Minibinder design against a recombinase domain-containing protein

The target is a recombinase domain-containing protein from Enterobacter sp. CC120223-11.

Target sequence: MRSHNESLMKSVRAKAAWDRKIIEAVQNGTMISSKMPMWLKNFDNRYQVIQEKADLIIRCLEWYRDGLTTGEIVKRIGDPNWQMVTVSRLVRDRRLLGDHKCYHDEIIYNVYPRVIDDDLFLTANCMIDRVMLEKKKPAEDLLLESDVVQKVFQLYESGFSSDAIVKRLPKG

Starting binder: MPEEEERRYLRKARRYRRRARLLRDVLRELREYYRESGFRGPPRERRAFNGLYRSISRLYKQIFYLYFYYLRRIRRLRRRRRR

Predicted complex (target, then binder):
Amino acid sequence: MRSHNESLMKSVRAKAAWDRKIIEAVQNGTMISSKMPMWLKNFDNRYQVIQEKADLIIRCLEWYRDGLTTGEIVKRIGDPNWQMVTVSRLVRDRRLLGDHKCYHDEIIYNVYPRVIDDDLFLTANCMIDRVMLEKKKPAEDLLLESDVVQKVFQLYESGFSSDAIVKRLPKG
Amino acid sequence: MPEEEERRYLRKARRYRRRARLLRDVLRELREYYRESGFRGPPRERRAFNGLYRSISRLYKQIFYLYFYYLRRIRRLRRRRRR
């Protein structure tokens, strides 16, 4: 009885503490985790970009977008700490965009310093399936003309907020 | 006619490039809207925004896939002409 109530209260307090930590990170730029990705360091309880590593990651994703394999990229870098799995993880790592993935797959934006723009990340990420790109003609019809795409652009051009856009999109 | 086919592929590639760039700008603006509303919005609205952002991101990748496909076709046509 008492052990169950104490466990529940600890869970409530832990969630509240985590929420406060995320709010602080979003508002004031404080760190949400002591675990450091390779391009960040802790400086005065804030993330600071290690620019030479960020620049190498940018080149890495540019090469990947341009069609180089992870093996070719590792060979070009020539650093034994860079393995093929390192490159594979980086092209999937949303922290490069400043994103933190939370419980229930919610994404918190603008938590990490942004290193790479959307264009490079998304186009490099698209190349994960490069074998499919070479062997399969994509379905060409109506991707750009789907009701959802047209609706998003119409609402955006009309000035609707993100909440208003979501309310007006078809749910399925 | 290889030259006509290349011109057709170039037109398709340019169309997809322009549309991809527009969606990229929409994604950038959506991030700014999310930043302004902050973490504190109701959970339902946050999840709905995440869903919308993912849907637009997926569409952007599909359009880039088509753009890249036609670029590769153009390269193949140009290589055949040089031989």

All structures and outcomes here are computed predictions, not laboratory measurements.

Step 1. R31K/K61M/Y69F. On binder helix 1, R31 forms salt bridges with target D99 and D118, close to R94 and R114. On helix 2, K61 hydrogen-bonds to target N125 and touches C126, and Y69 lies against K137 and P138. The variant comes out ahead in the prediction and becomes the parent. K31 keeps the bridges, F69 keeps its packing, and M61 covers target L122, N125 and C126. Methionine may suit that partly nonpolar patch, though no mutation is tested alone.

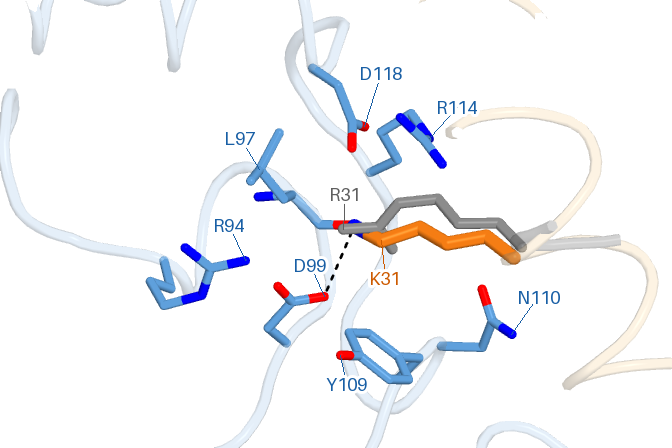
R31K (old side chain gray, new orange) among target residues (blue) including D99, Y109 and D118. Dashes in these pictures mark polar contacts in a single prediction; the text counts only contacts that most of the models share.

Step 2. L30R/Y70H. L30, on helix 1, rests on target V166, while Y70, on helix 2, hydrogen-bonds to target K137 and E140. The prediction puts this variant far behind, and the parent stays. No reliable binding arrangement emerges. A charge against valine, or histidine's shorter reach, could be responsible.

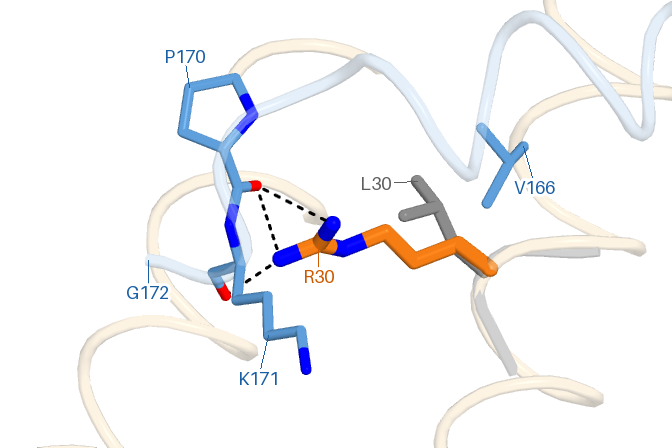
L30R with target V166, P170 and K171.

Step 3. K31R/R35A. Both sit on helix 1, where K31 pairs with target D99 and D118 and R35 hydrogen-bonds to target N110. The result is about level, so the parent is kept. R31 retains the salt bridges, while A35 makes no lasting contact. Either basic residue seems to serve at 31, and the N110 bond looks dispensable.

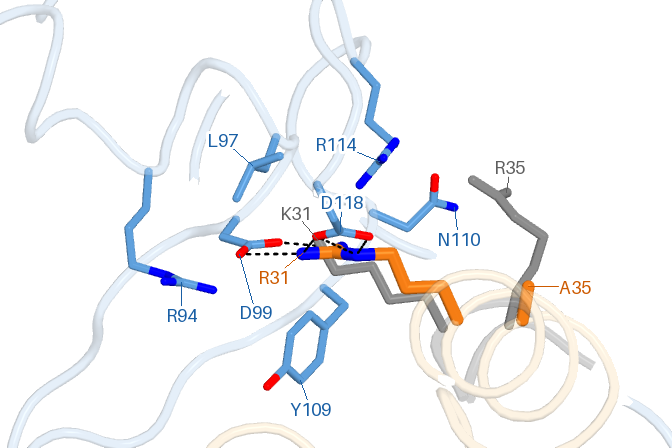
K31R and R35A with target D99, N110 and D118.

Step 4. P43R/Y65A. On helix 2, P43 has no regular partner, whereas Y65 packs against target L133 and P138 and hydrogen-bonds to the backbone of L133 and K136. This pair comes out ahead and is carried forward. R43 only grazes target H104 and E106, A65 keeps the P138 contact, and binder Y16 reaches target E140. These contacts do not readily explain the gain.

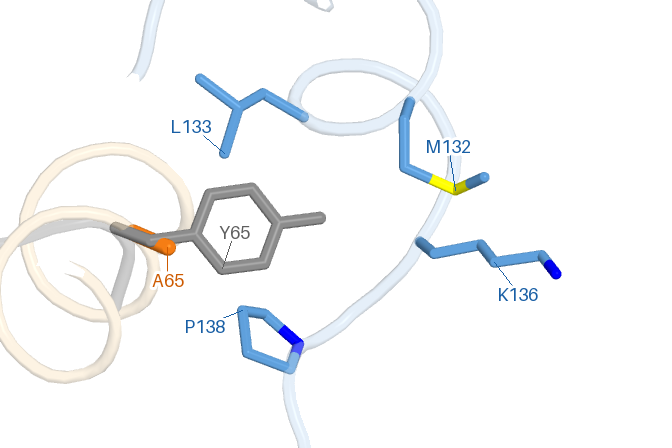
Y65A with target L133, K136 and P138.

Step 5. M61K/L66I/F68R. Along helix 2, M61 covers target L122, N125 and C126, L66 meets P138, E140 and L143, and F68 meets M127 and L133. The variant falls far behind in the prediction and is dropped. The complex cannot be modelled with confidence. Since the starting binder accommodates K61, suspicion falls more on isoleucine's branched shape at 66 or arginine's charge near target R130.

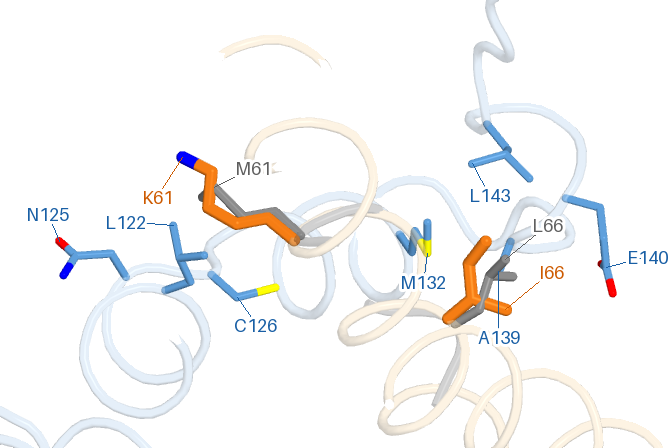
L66I and M61K with target L122, C126, E140 and L143.

Step 6. R46Y/Y70D. On helix 2, R46 forms a salt bridge with target E106, and Y70 now only brushes target K137 and E140. The parent stays ahead. Neither new side chain holds a contact. Losing the charge pair probably hurts, and aspartate is likely a poor neighbor for the acidic E140.

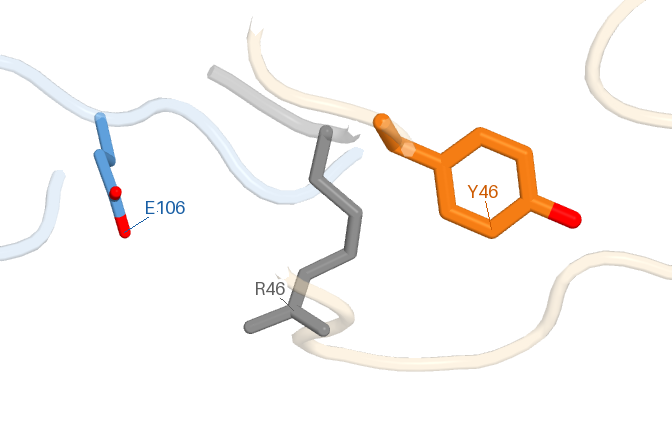
R46Y with target E106.

Step 7. V26I/Y34W. Helix 1 residues V26 and Y34 touch target S162 and V166, and target Y109, respectively. In the prediction the variant comes out behind and is set aside. I26 adds target V152, and W34 adds I108 and a backbone hydrogen bond to Y109. However, binder R35 and N50 lose their hydrogen bonds to target N110 and Y109, so the extra bulk may displace useful neighbors.

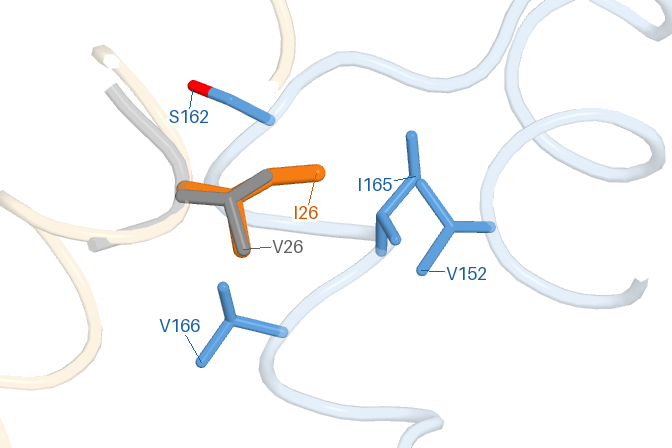
V26I with target V152, S162, I165 and V166.

Step 8. L22I/G38S/S57D. L22 (helix 1) packs against target F153 and Y156, G38 (loop) skims Q27, and S57 (helix 2) touches L122. The prediction is essentially unchanged, and the parent stands. I22 keeps its aromatic partners, S38 has no steady partner, and D57 pairs with target R94. Binder R28 and R46 gain salt bridges while K31 loses its bridge to target D118, so gains and losses may cancel.

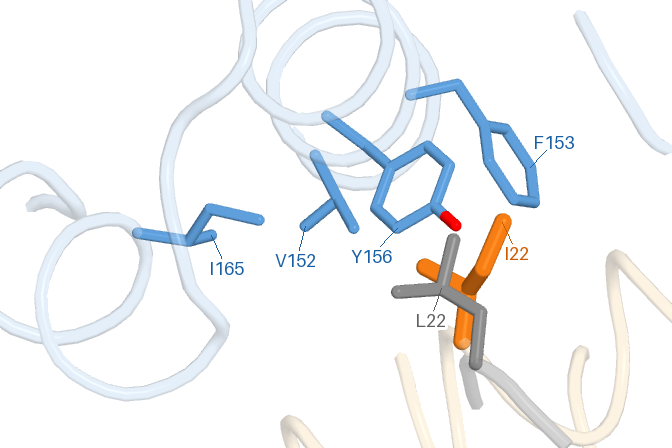
L22I with target F153 and Y156.

Step 9. L52F/L66Q. On helix 2, L52 sits against target V148, L169 and K171, and L66 against P138, E140 and L143. This variant comes out behind and is not kept. F52 retains only L169, and Q66 touches P138 and A139 but leaves L143. Leucine probably fits these hydrophobic surfaces better than a rigid ring or a polar amide does.

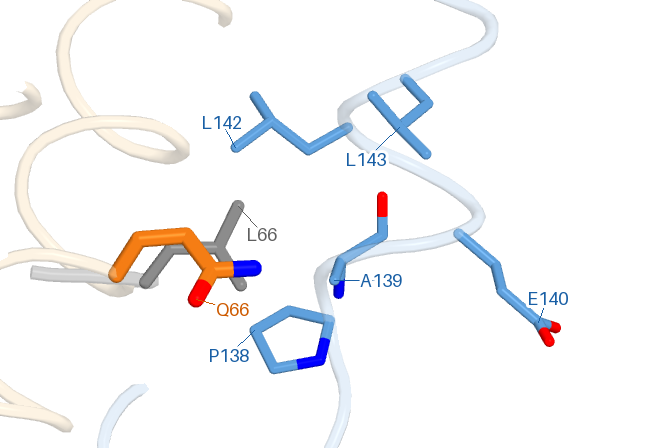
L66Q with target P138, A139 and L143.

Step 10. L22M/F64L. L22 on helix 1 contacts target F153 and Y156, and F64 on helix 2 covers target T123 and C126. The prediction leaves the variant behind the parent, which is retained. M22 keeps its partners and adds V152, but L64 hardly reaches its own, and binder Y60 loses target T123. The smaller side chain at 64 is the likelier cause.

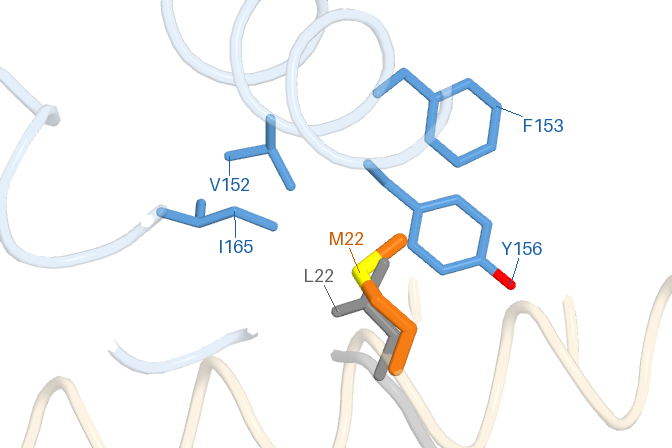
L22M with target V152, F153 and Y156.

Step 11. R43N/I56K. Both helix 2 residues make only light contact, R43 with target H104 and E106, and I56 with target V148 and V152. The variant comes out far behind and is discarded. Its placement on the target is uncertain. Lysine would put a charge against nonpolar valines, a plausible cost even where contact is light, though N43 may contribute.

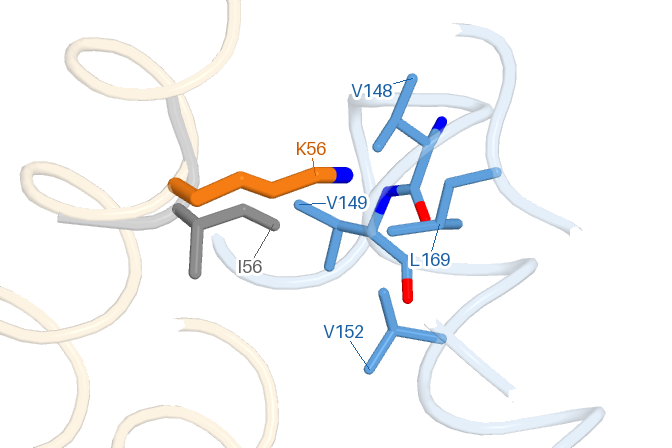
I56K laid onto the parent's pose, with target V148, V149, V152 and L169.

Step 12. L59F/F68D. On helix 2, L59 packs against target L143, V149 and F153, and F68 against M127 and L133. The prediction places this variant ahead, making it the new parent. F59 extends its contacts to target L144 and E145, D68 forms a salt bridge with R130, and binder R19 pairs with target E145. Fuller packing and complementary charge may both help.

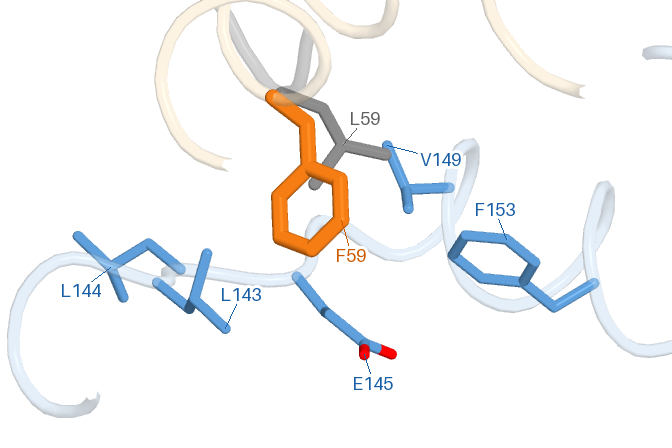
L59F with target L143, L144, E145, V149 and F153.

Step 13. K12Y/D68Q. K12 on helix 1 and D68 on helix 2 form salt bridges with target E140 and R130, respectively. The variant comes out behind, leaving the parent in place. Y12 makes no persistent contact, while Q68 still hydrogen-bonds to R130. Neutral side chains apparently cannot replace these charge pairs, though the cost cannot be split between them.

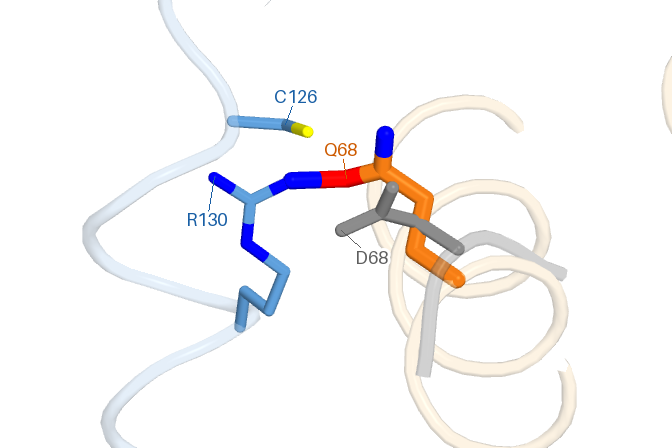
D68Q with target C126 and R130.

Step 14. Y33M/F39H. Y33 on helix 1 lies against target V166, K167 and K171, and F39 in the loop against target I22, I23 and I108. Variant and parent finish about even, and the parent is kept. Both replacements preserve the same partners, suggesting that covering these surfaces matters more than the exact side chain.

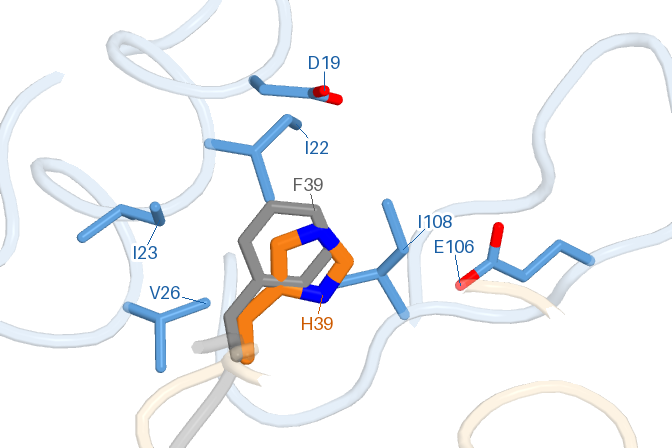
F39H with target I22, I23 and I108.

Step 15. R40F/D68H. R40 in the loop just grazes target Q27, and D68 on helix 2 pairs with target R130. The prediction has the variant behind, and it is dropped. F40 finds no stable partner, H68 only skims target L133, and binder R28 loses its bridge to target D119. As in step 13, losing the R130 charge pair is a likely cause.

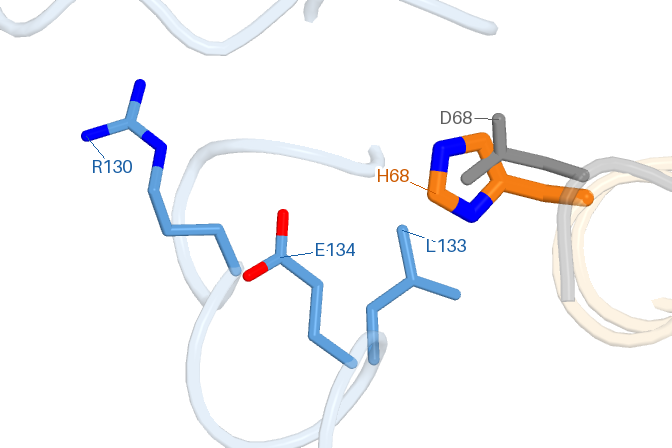
D68H with target R130, L133 and E134.

The best design is the step 12 parent, carrying R31K/P43R/L59F/K61M/Y65A/F68D/Y69F. It comes out far ahead of the start, with a confidently predicted interface.

Final binder: MPEEEERRYLRKARRYRRRARLLRDVLRELKEYYRESGFRGPRRERRAFNGLYRSISRFYMQIFALYDFYLRRIRRLRRRRRR

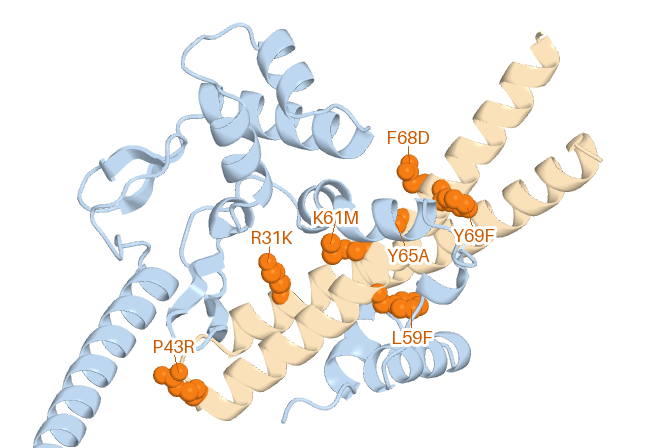
The final complex, with the target pale blue, the binder pale orange and the changed side chains as orange spheres.

The predictions favor a binder with hydrophobic side chains on the target's nonpolar patches: L22 and F59 on target F153, L30 on V166, L52 and I56 on V148, M61 and F64 on C126, and L66 on L143. They also favor matched charges, with basic residues at binder 12, 31 and 46 facing target E140, D99 and D118, and E106, and aspartate at 68 facing R130. Binder positions 33, 35 and 39 appear tolerant, and alanine suffices at 65.

Because the mutations come in groups, the cautions are inferences. The predictions argue against charges at 30 or 56, glutamine or isoleucine at 66, a smaller residue at 64, added bulk at 26 and 34 together, and giving up the salt bridges at 12, 46 or 68.